User: The target is a bacterial HU family DNA-binding protein.

Target sequence: MGFCGLEKRSQAKELCEDLNALISECLKKGYRIPLMGLGKMYVRKSKARMGRNPATGEPIHIPAKKRIKFTASKALKEAVL

Starting minibinder: SEMRRRRDLRTARRLKRKARRIRRRAIRLYRLYAHSGDVGGYMTPAMVRDQAQLIINVNNDIIRMLN

The predicted pose of the binder on its target:
């Protein structure tokens, strides 16, 4: 059964890899990914804006930026914090 | 626009098909190990069954999100 166990572990690993790729693609397309009641994963964009150079006071351009975010559910926060 | 809306719908349908395919493969693994108690290598049949169930649950949530 060890030989069969190795084959089935490889199938389970392959499924996890495919799921990871699907989640990545969904995030890239702007979807919010639910994680079985633990919370949601998503991409957040900060807007481009004008700031100031603190040394000179001159205006500077601050470009838009993307981050991957996770927001825990209320249930998870209550259970852990 | 109508063309952007059509592309968004096609994207969602494509992603749902991928999620359904992954779920189908996981259901197959779950069924293979539903009643197994054999001791194997580093991953027991029960561990494979439980992992398959987790994958099924996550894909169900993704499909629901894409509706």
């Amino acid at each position: 059964m060890g030989f069969c166990g190795l084959e089935k572990r490889s199938q389970a690993k392959e499924l996890c890899e495919d799921l990871n790729a699907l989640i990545s693609e969904c995030l890239k397309k702007g979807y919010r990914i639910p994680l079985m009641g633990l919370g949601k994963m998503y991409v957040r964009k900060s807007k481009a804006r004008m700031g100031r150079n603190p040394a000179t006071g001159e205006p500077i351009h601050i470009p838009a930026k993307k981050r991957i975010k996770f927001t825990a559910s209320k249930a998870l926060k209550e259970a852990v914090l | 626009s109508e063309m952007r809306r059509r592309r968004d719908l096609r994207t969602a349908r494509r992603l749902k098909r991928k999620a359904r395919r992954i779920r189908r493969r996981a259901i197959r693994l779950y069924r293979l190990y539903a009643h197994s108690g054999d001791v194997g290598g580093y991953m027991t049949p029960a561990m494979v069954r439980d992992q398959a169930q987790l994958i099924i649950n996550v894909n169900n949530d993704i499909i629901r999100m894409l509706n």

Reply: All structures and binding effects here are computed, with no experiment behind them.

User: What do Ile22Val and Asp61Ile do to the binder?

Reply: Predicted binding is much weaker, so the start remains the parent. Ile22 in helix 1 rests against the target's Asp18 and Leu22, and Asp61 in helix 2 against its Pro34. The variant cannot be placed reliably, leaving the cause uncertain.

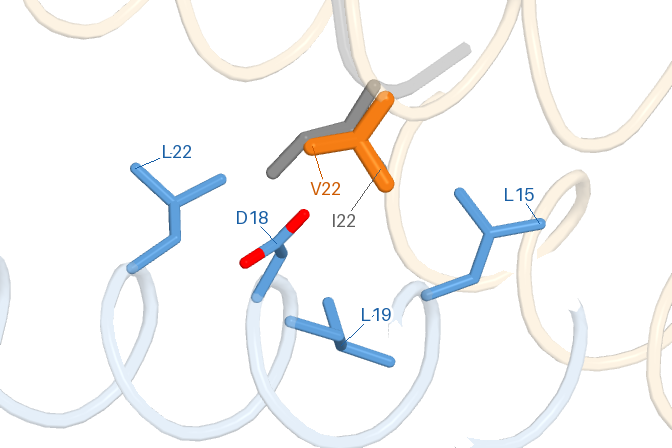
Ile22Val near the target's Leu15, Asp18, Leu19 and Leu22, with the old side chain gray, the new one orange and target residues blue. The close-ups each come from a single predicted structure, whose polar contacts are dashed; only those that persist from model to model count as bonds in the text.

User: What about Leu29Arg with Tyr42Phe?

Reply: The predicted effect is positive, and this becomes the parent. Arg29 keeps leucine's contact with the target's Ala12, while Phe42 only grazes the target's Arg9, which tyrosine lay against. Other contacts are lost too, so the gain is unexplained.

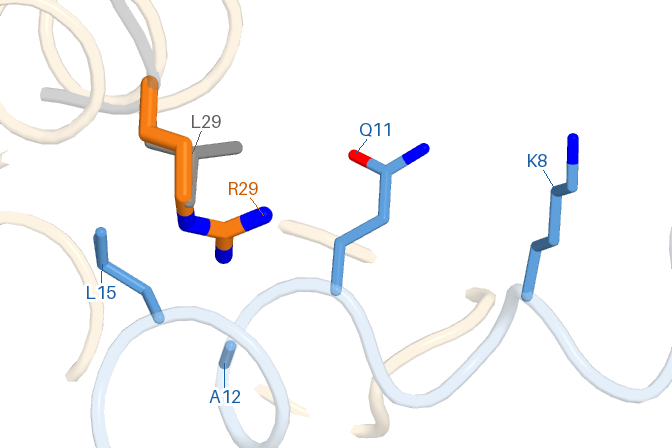
Leu29Arg beside the target's Gln11 and Ala12.

User: And Thr11Glu with Asn59Leu?

Reply: The pair ranks higher and is carried forward. Glu11, like threonine, lies against the target's Lys29, but offers an opposite charge. Asn59 skimmed the target's Leu19 and Leu22; with the binder now shifted, Leu59 meets its Tyr31. Either charge matching or nonpolar contact could be helping.

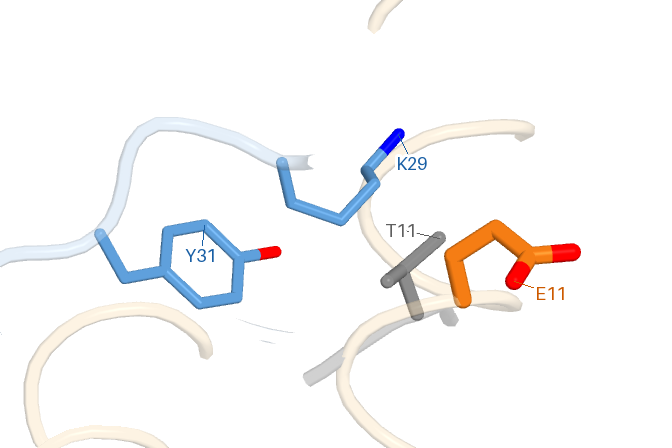
Thr11Glu with the target's Lys29 and Tyr31.

User: How do Ala26Trp and Arg29His fare?

Reply: They are far inferior by the score and are dropped. Alanine hardly reached the target's Leu15, whereas Trp26 covers it and Ala12. His29 adds a hydrogen bond to the target's Gln11. However, the binder's Met43 and Val48 lose nonpolar contacts, suggesting that the added bulk pushes helix 2 away.

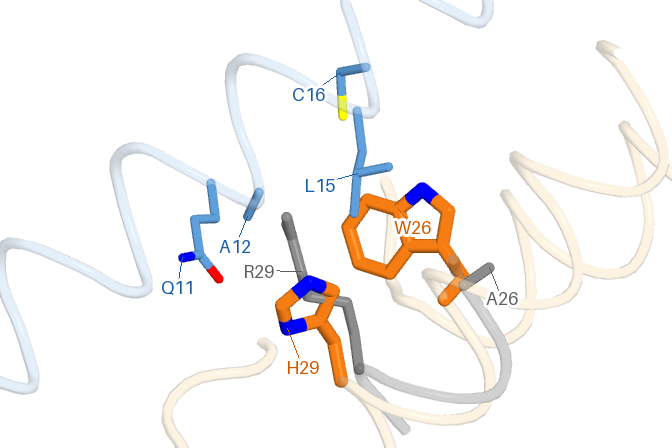
Ala26Trp and Arg29His near the target's Gln11, Ala12 and Leu15.

User: What happens with Ile27Ser, Arg29Leu and Gly41Leu?

Reply: Predicted binding is stronger, making this the parent. The restored Leu29 keeps arginine's contact with the target's Gln11 and adds Leu15, which the binder's Ala26 and Pro45 now also meet. Leu41 reaches the target's Lys8, where glycine only brushed Ala12. Position 27 stays off the interface. Better enclosure of Leu15 is a plausible reason.

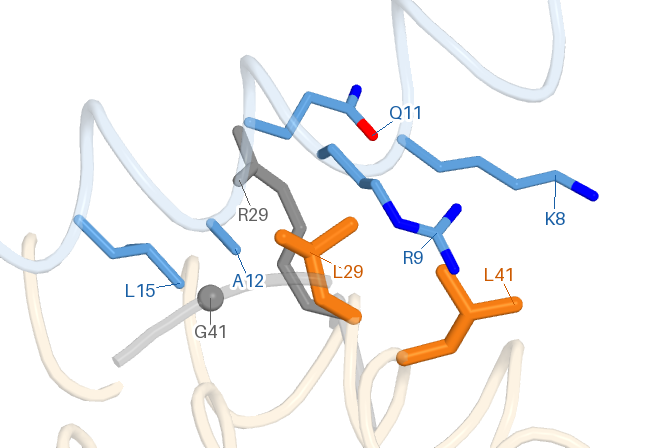
Arg29Leu and Gly41Leu near the target's Lys8, Gln11 and Leu15.

User: What do Asp38Glu and Pro45Lys do?

Reply: They are predicted to destabilize the complex greatly, so the parent stays. Loop residue 38 merely trades a faint touch on the target's Arg9 for one on Lys8. Lys45 loses proline's contact with the target's Leu15, and a charged side chain probably suits that greasy spot poorly.

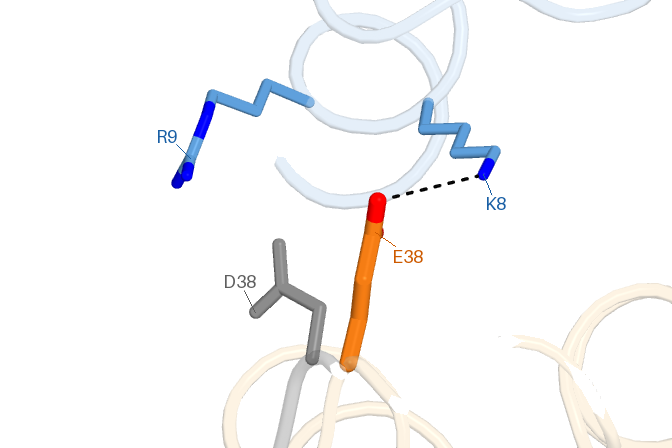
Asp38Glu beside the target's Lys8 and Arg9.

User: And Ile22Lys, Ala26Met and Pro45Trp together?

Reply: This variant ranks far lower and is discarded. Lys22 and Met26 keep their predecessors' partners, and Trp45 adds the target's Ala12 to Leu15. But the binder's Arg25 loses its salt bridge to Asp18, and its Val48 leaves Leu15. Crowding may be responsible, as may placing a charge against the target's Leu22.

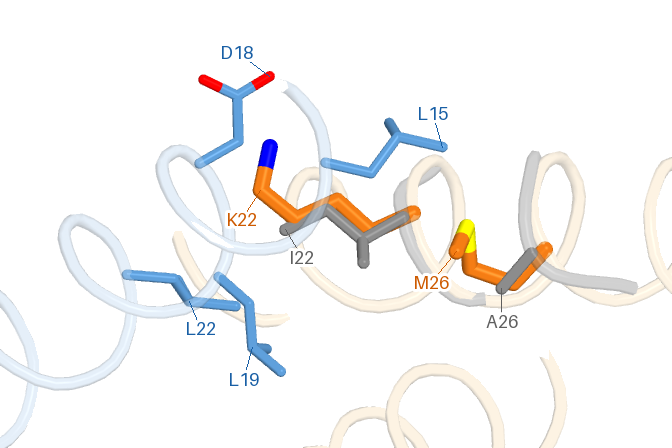
Ile22Lys and Ala26Met near the target's Leu15, Asp18 and Leu22.

User: How about Glu11Asp with Ile55Trp?

Reply: The predicted effect is strongly negative, and neither is kept. Asp11 retains the salt bridge Glu11 makes in the parent to the target's Lys29, with less packing. Ile55 nestles among the target's Leu22, Ile23 and Ile33; tryptophan adds Leu19 and Pro34, with a hydrogen bond to the latter's backbone. Meanwhile the binder's Leu15 leaves Leu22 and its Arg14 nears the like-charged Lys29, so the large ring may disturb the fit.

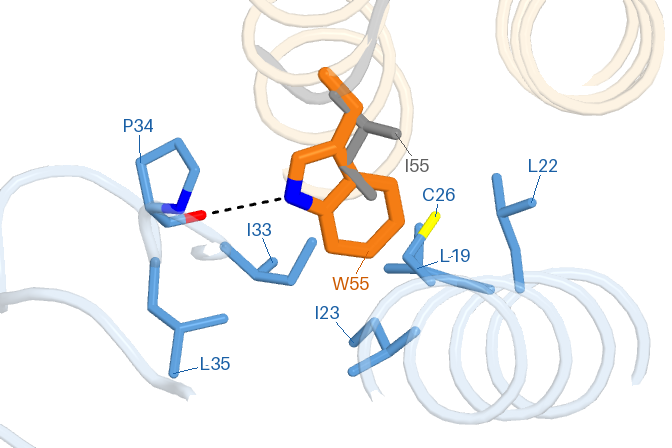
Ile55Trp among the target's Leu19, Leu22, Ile23, Ile33 and Pro34.

User: What comes of Thr44Val and Ala46Val?

Reply: Predicted binding is about the same, so the parent stands. In helix 2, Val44 loosens threonine's contact with the target's Ala12, and position 46 has no lasting partner either way. The binder's Leu29 picks up Ala12, perhaps compensating.

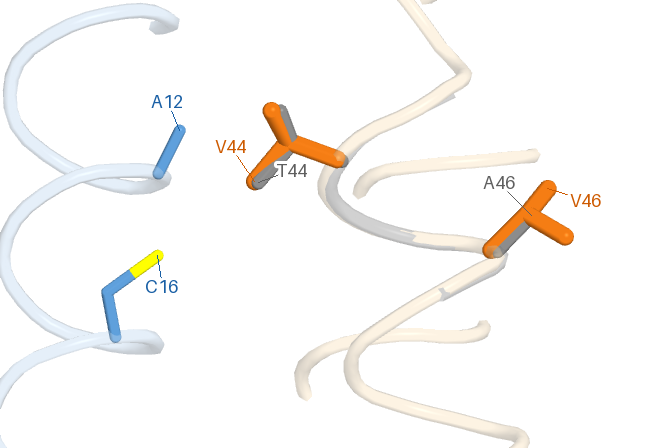
Thr44Val and Ala46Val with the target's Ala12 and Cys16.

User: And Leu32Glu with Tyr33Val?

Reply: The rank hardly moves, and the parent is retained. Glu32 just reaches the target's Lys8 and Gln11, while Val33 gives up most of tyrosine's contact with Lys8. This end of helix 1 seems tolerant.

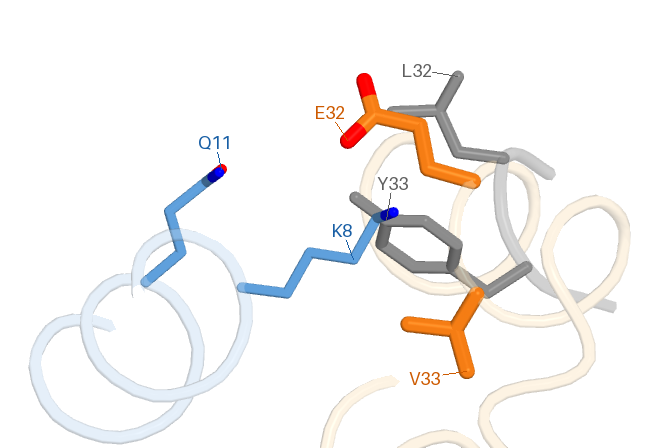
Leu32Glu and Tyr33Val near the target's Lys8 and Gln11.

User: What about Ser1Gly and Met3Ser?

Reply: The predicted effect is neutral, and neither is adopted. These N-terminal positions make no stable contact with the target before or after, which probably explains it.

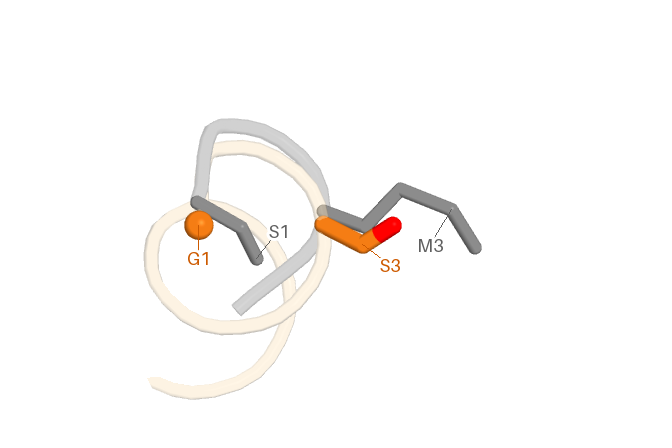
Ser1Gly and Met3Ser, with no target residue close enough to draw.

User: How do Asp8Glu, Arg25Lys and Pro45Val compare?

Reply: They are level by the score, leaving the parent in place. Position 8 remains marginal, near the target's Tyr31. Lys25 still lies on the target's Leu15 but loses the salt bridge to Asp18, which thus appears dispensable. Val45 moves from Leu15 to Ala12, so a small nonpolar substitute seems acceptable.

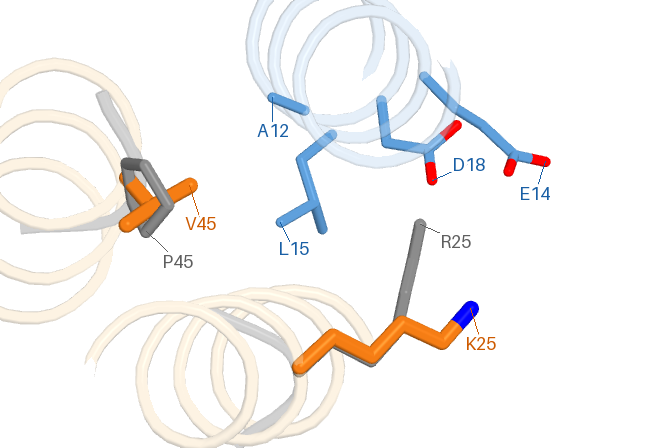
Arg25Lys and Pro45Val near the target's Ala12, Leu15 and Asp18.

User: What if Ile22Val, Arg25Lys and Ala26Met are combined?

Reply: Predicted binding is far weaker, and the set is rejected. Val22 loses the target's Leu22 and scarcely reaches Asp18, while Lys25 again lacks the salt bridge. Met26 extends to the target's Ala12 as the binder's Leu29 and Pro45 leave Leu15. Since Lys25 was tolerated earlier, shortening residue 22 or enlarging residue 26 is the likelier cause.

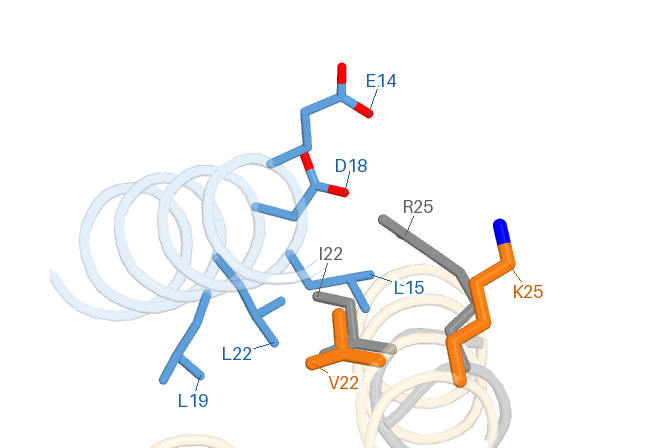
Ile22Val and Arg25Lys near the target's Leu15, Asp18 and Leu22.

User: What do Leu29Lys and Ile62Leu do?

Reply: They rank lower, so the parent is kept. Leu62 preserves the contact with the target's Tyr31, but Lys29 lets go of its Gln11 and Leu15. That lost packing may matter more than charge, since arginine stayed in contact here in an improved variant.

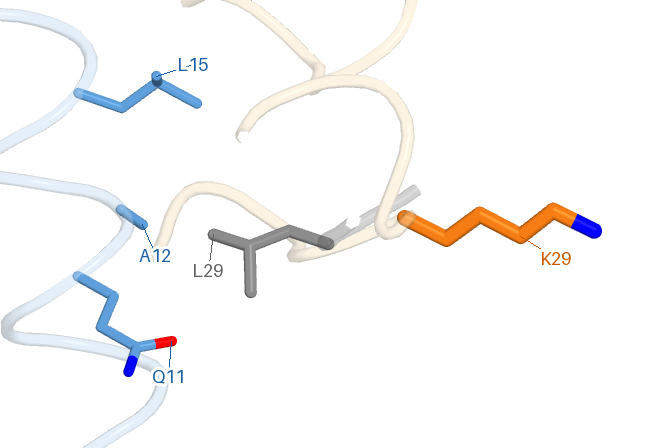
Leu29Lys beside the target's Gln11, Ala12 and Leu15.

User: And Glu11Ala with Leu41Gly?

Reply: Predicted stability is essentially unchanged, as is the choice of parent. Ala11 forfeits the salt bridge to the target's Lys29, and Gly41 leaves its Lys8, which the binder's Leu29 and Ser36 now engage. Neither original side chain looks essential.

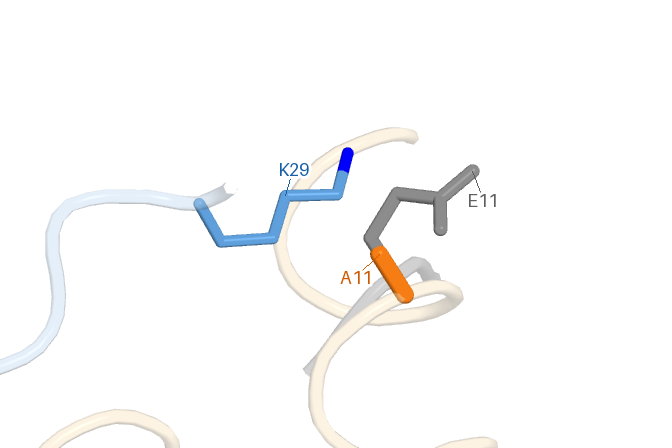
Glu11Ala beside the target's Lys29.

User: What about Glu11Ile, Ala34Gly and Phe42Tyr?

Reply: They rank about equally with the parent, which stays. Ile11 lies against the target's Lys29, and the binder's Asp8 takes over the salt bridge. Loop position 34 remains unengaged. Tyr42 hydrogen-bonds to the target's Asn20, where phenylalanine had no partner, without evident net benefit.

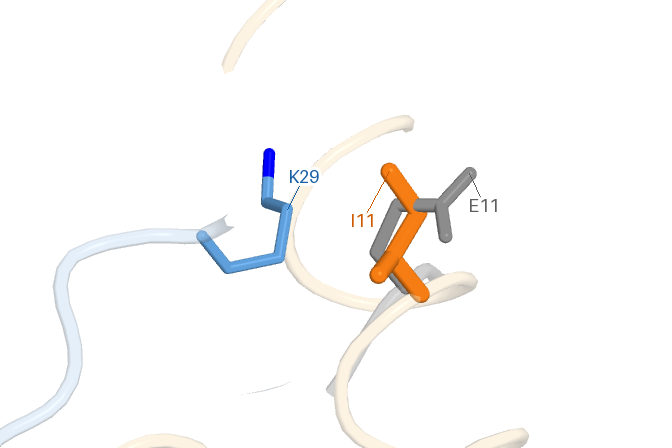
Glu11Ile beside the target's Lys29.

User: Which design is best overall, and what does this target want?

Reply: The best comes from the fifth trial and carries Thr11Glu, Ile27Ser, Gly41Leu, Tyr42Phe and Asn59Leu. It ranks far above the start, with a confidently predicted interface.

Final sequence: SEMRRRRDLREARRLKRKARRIRRRASRLYRLYAHSGDVGLFMTPAMVRDQAQLIINVLNDIIRMLN

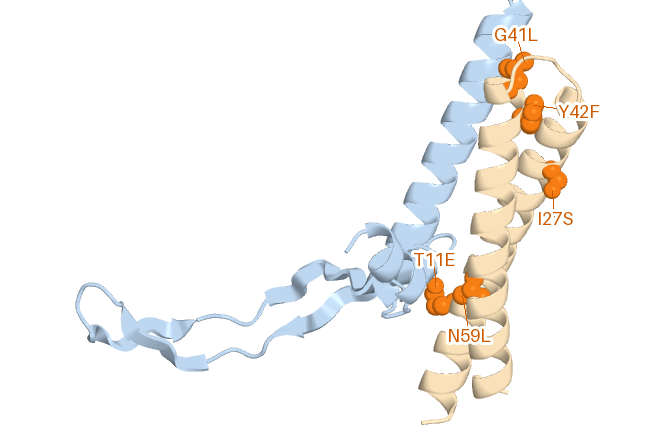
The final complex, with the target pale blue, the binder pale orange and side chains that differ from the start as orange spheres.

The predictions favor two helices covering the target's nonpolar surface with modestly sized side chains. The binder's Ala26, Leu29, Pro45 and Val48 surround the target's Leu15, and its Leu15, Ile22 and Ile55 meet the target's Leu22. Binder Leu54 and Val58 cover Pro34, while Leu59 and Ile62 cover Tyr31. Polar groups complete the interface: binder Gln51 hydrogen-bonds to the backbone of the target's Pro34 and Met36, and Arg14 and Lys18 pair with its Glu25. The salt bridges from binder positions 11 and 25 appear optional.

Changes came in groups, so individual causes remain inferred. Still, the predictions favor keeping isoleucine at binder positions 22 and 55, alanine at 26, leucine at 29 and a small nonpolar residue at 45. They disfavor bulk at 26, 45 or 55 and lysine at 22, 29 or 45, even when a larger side chain makes more contacts.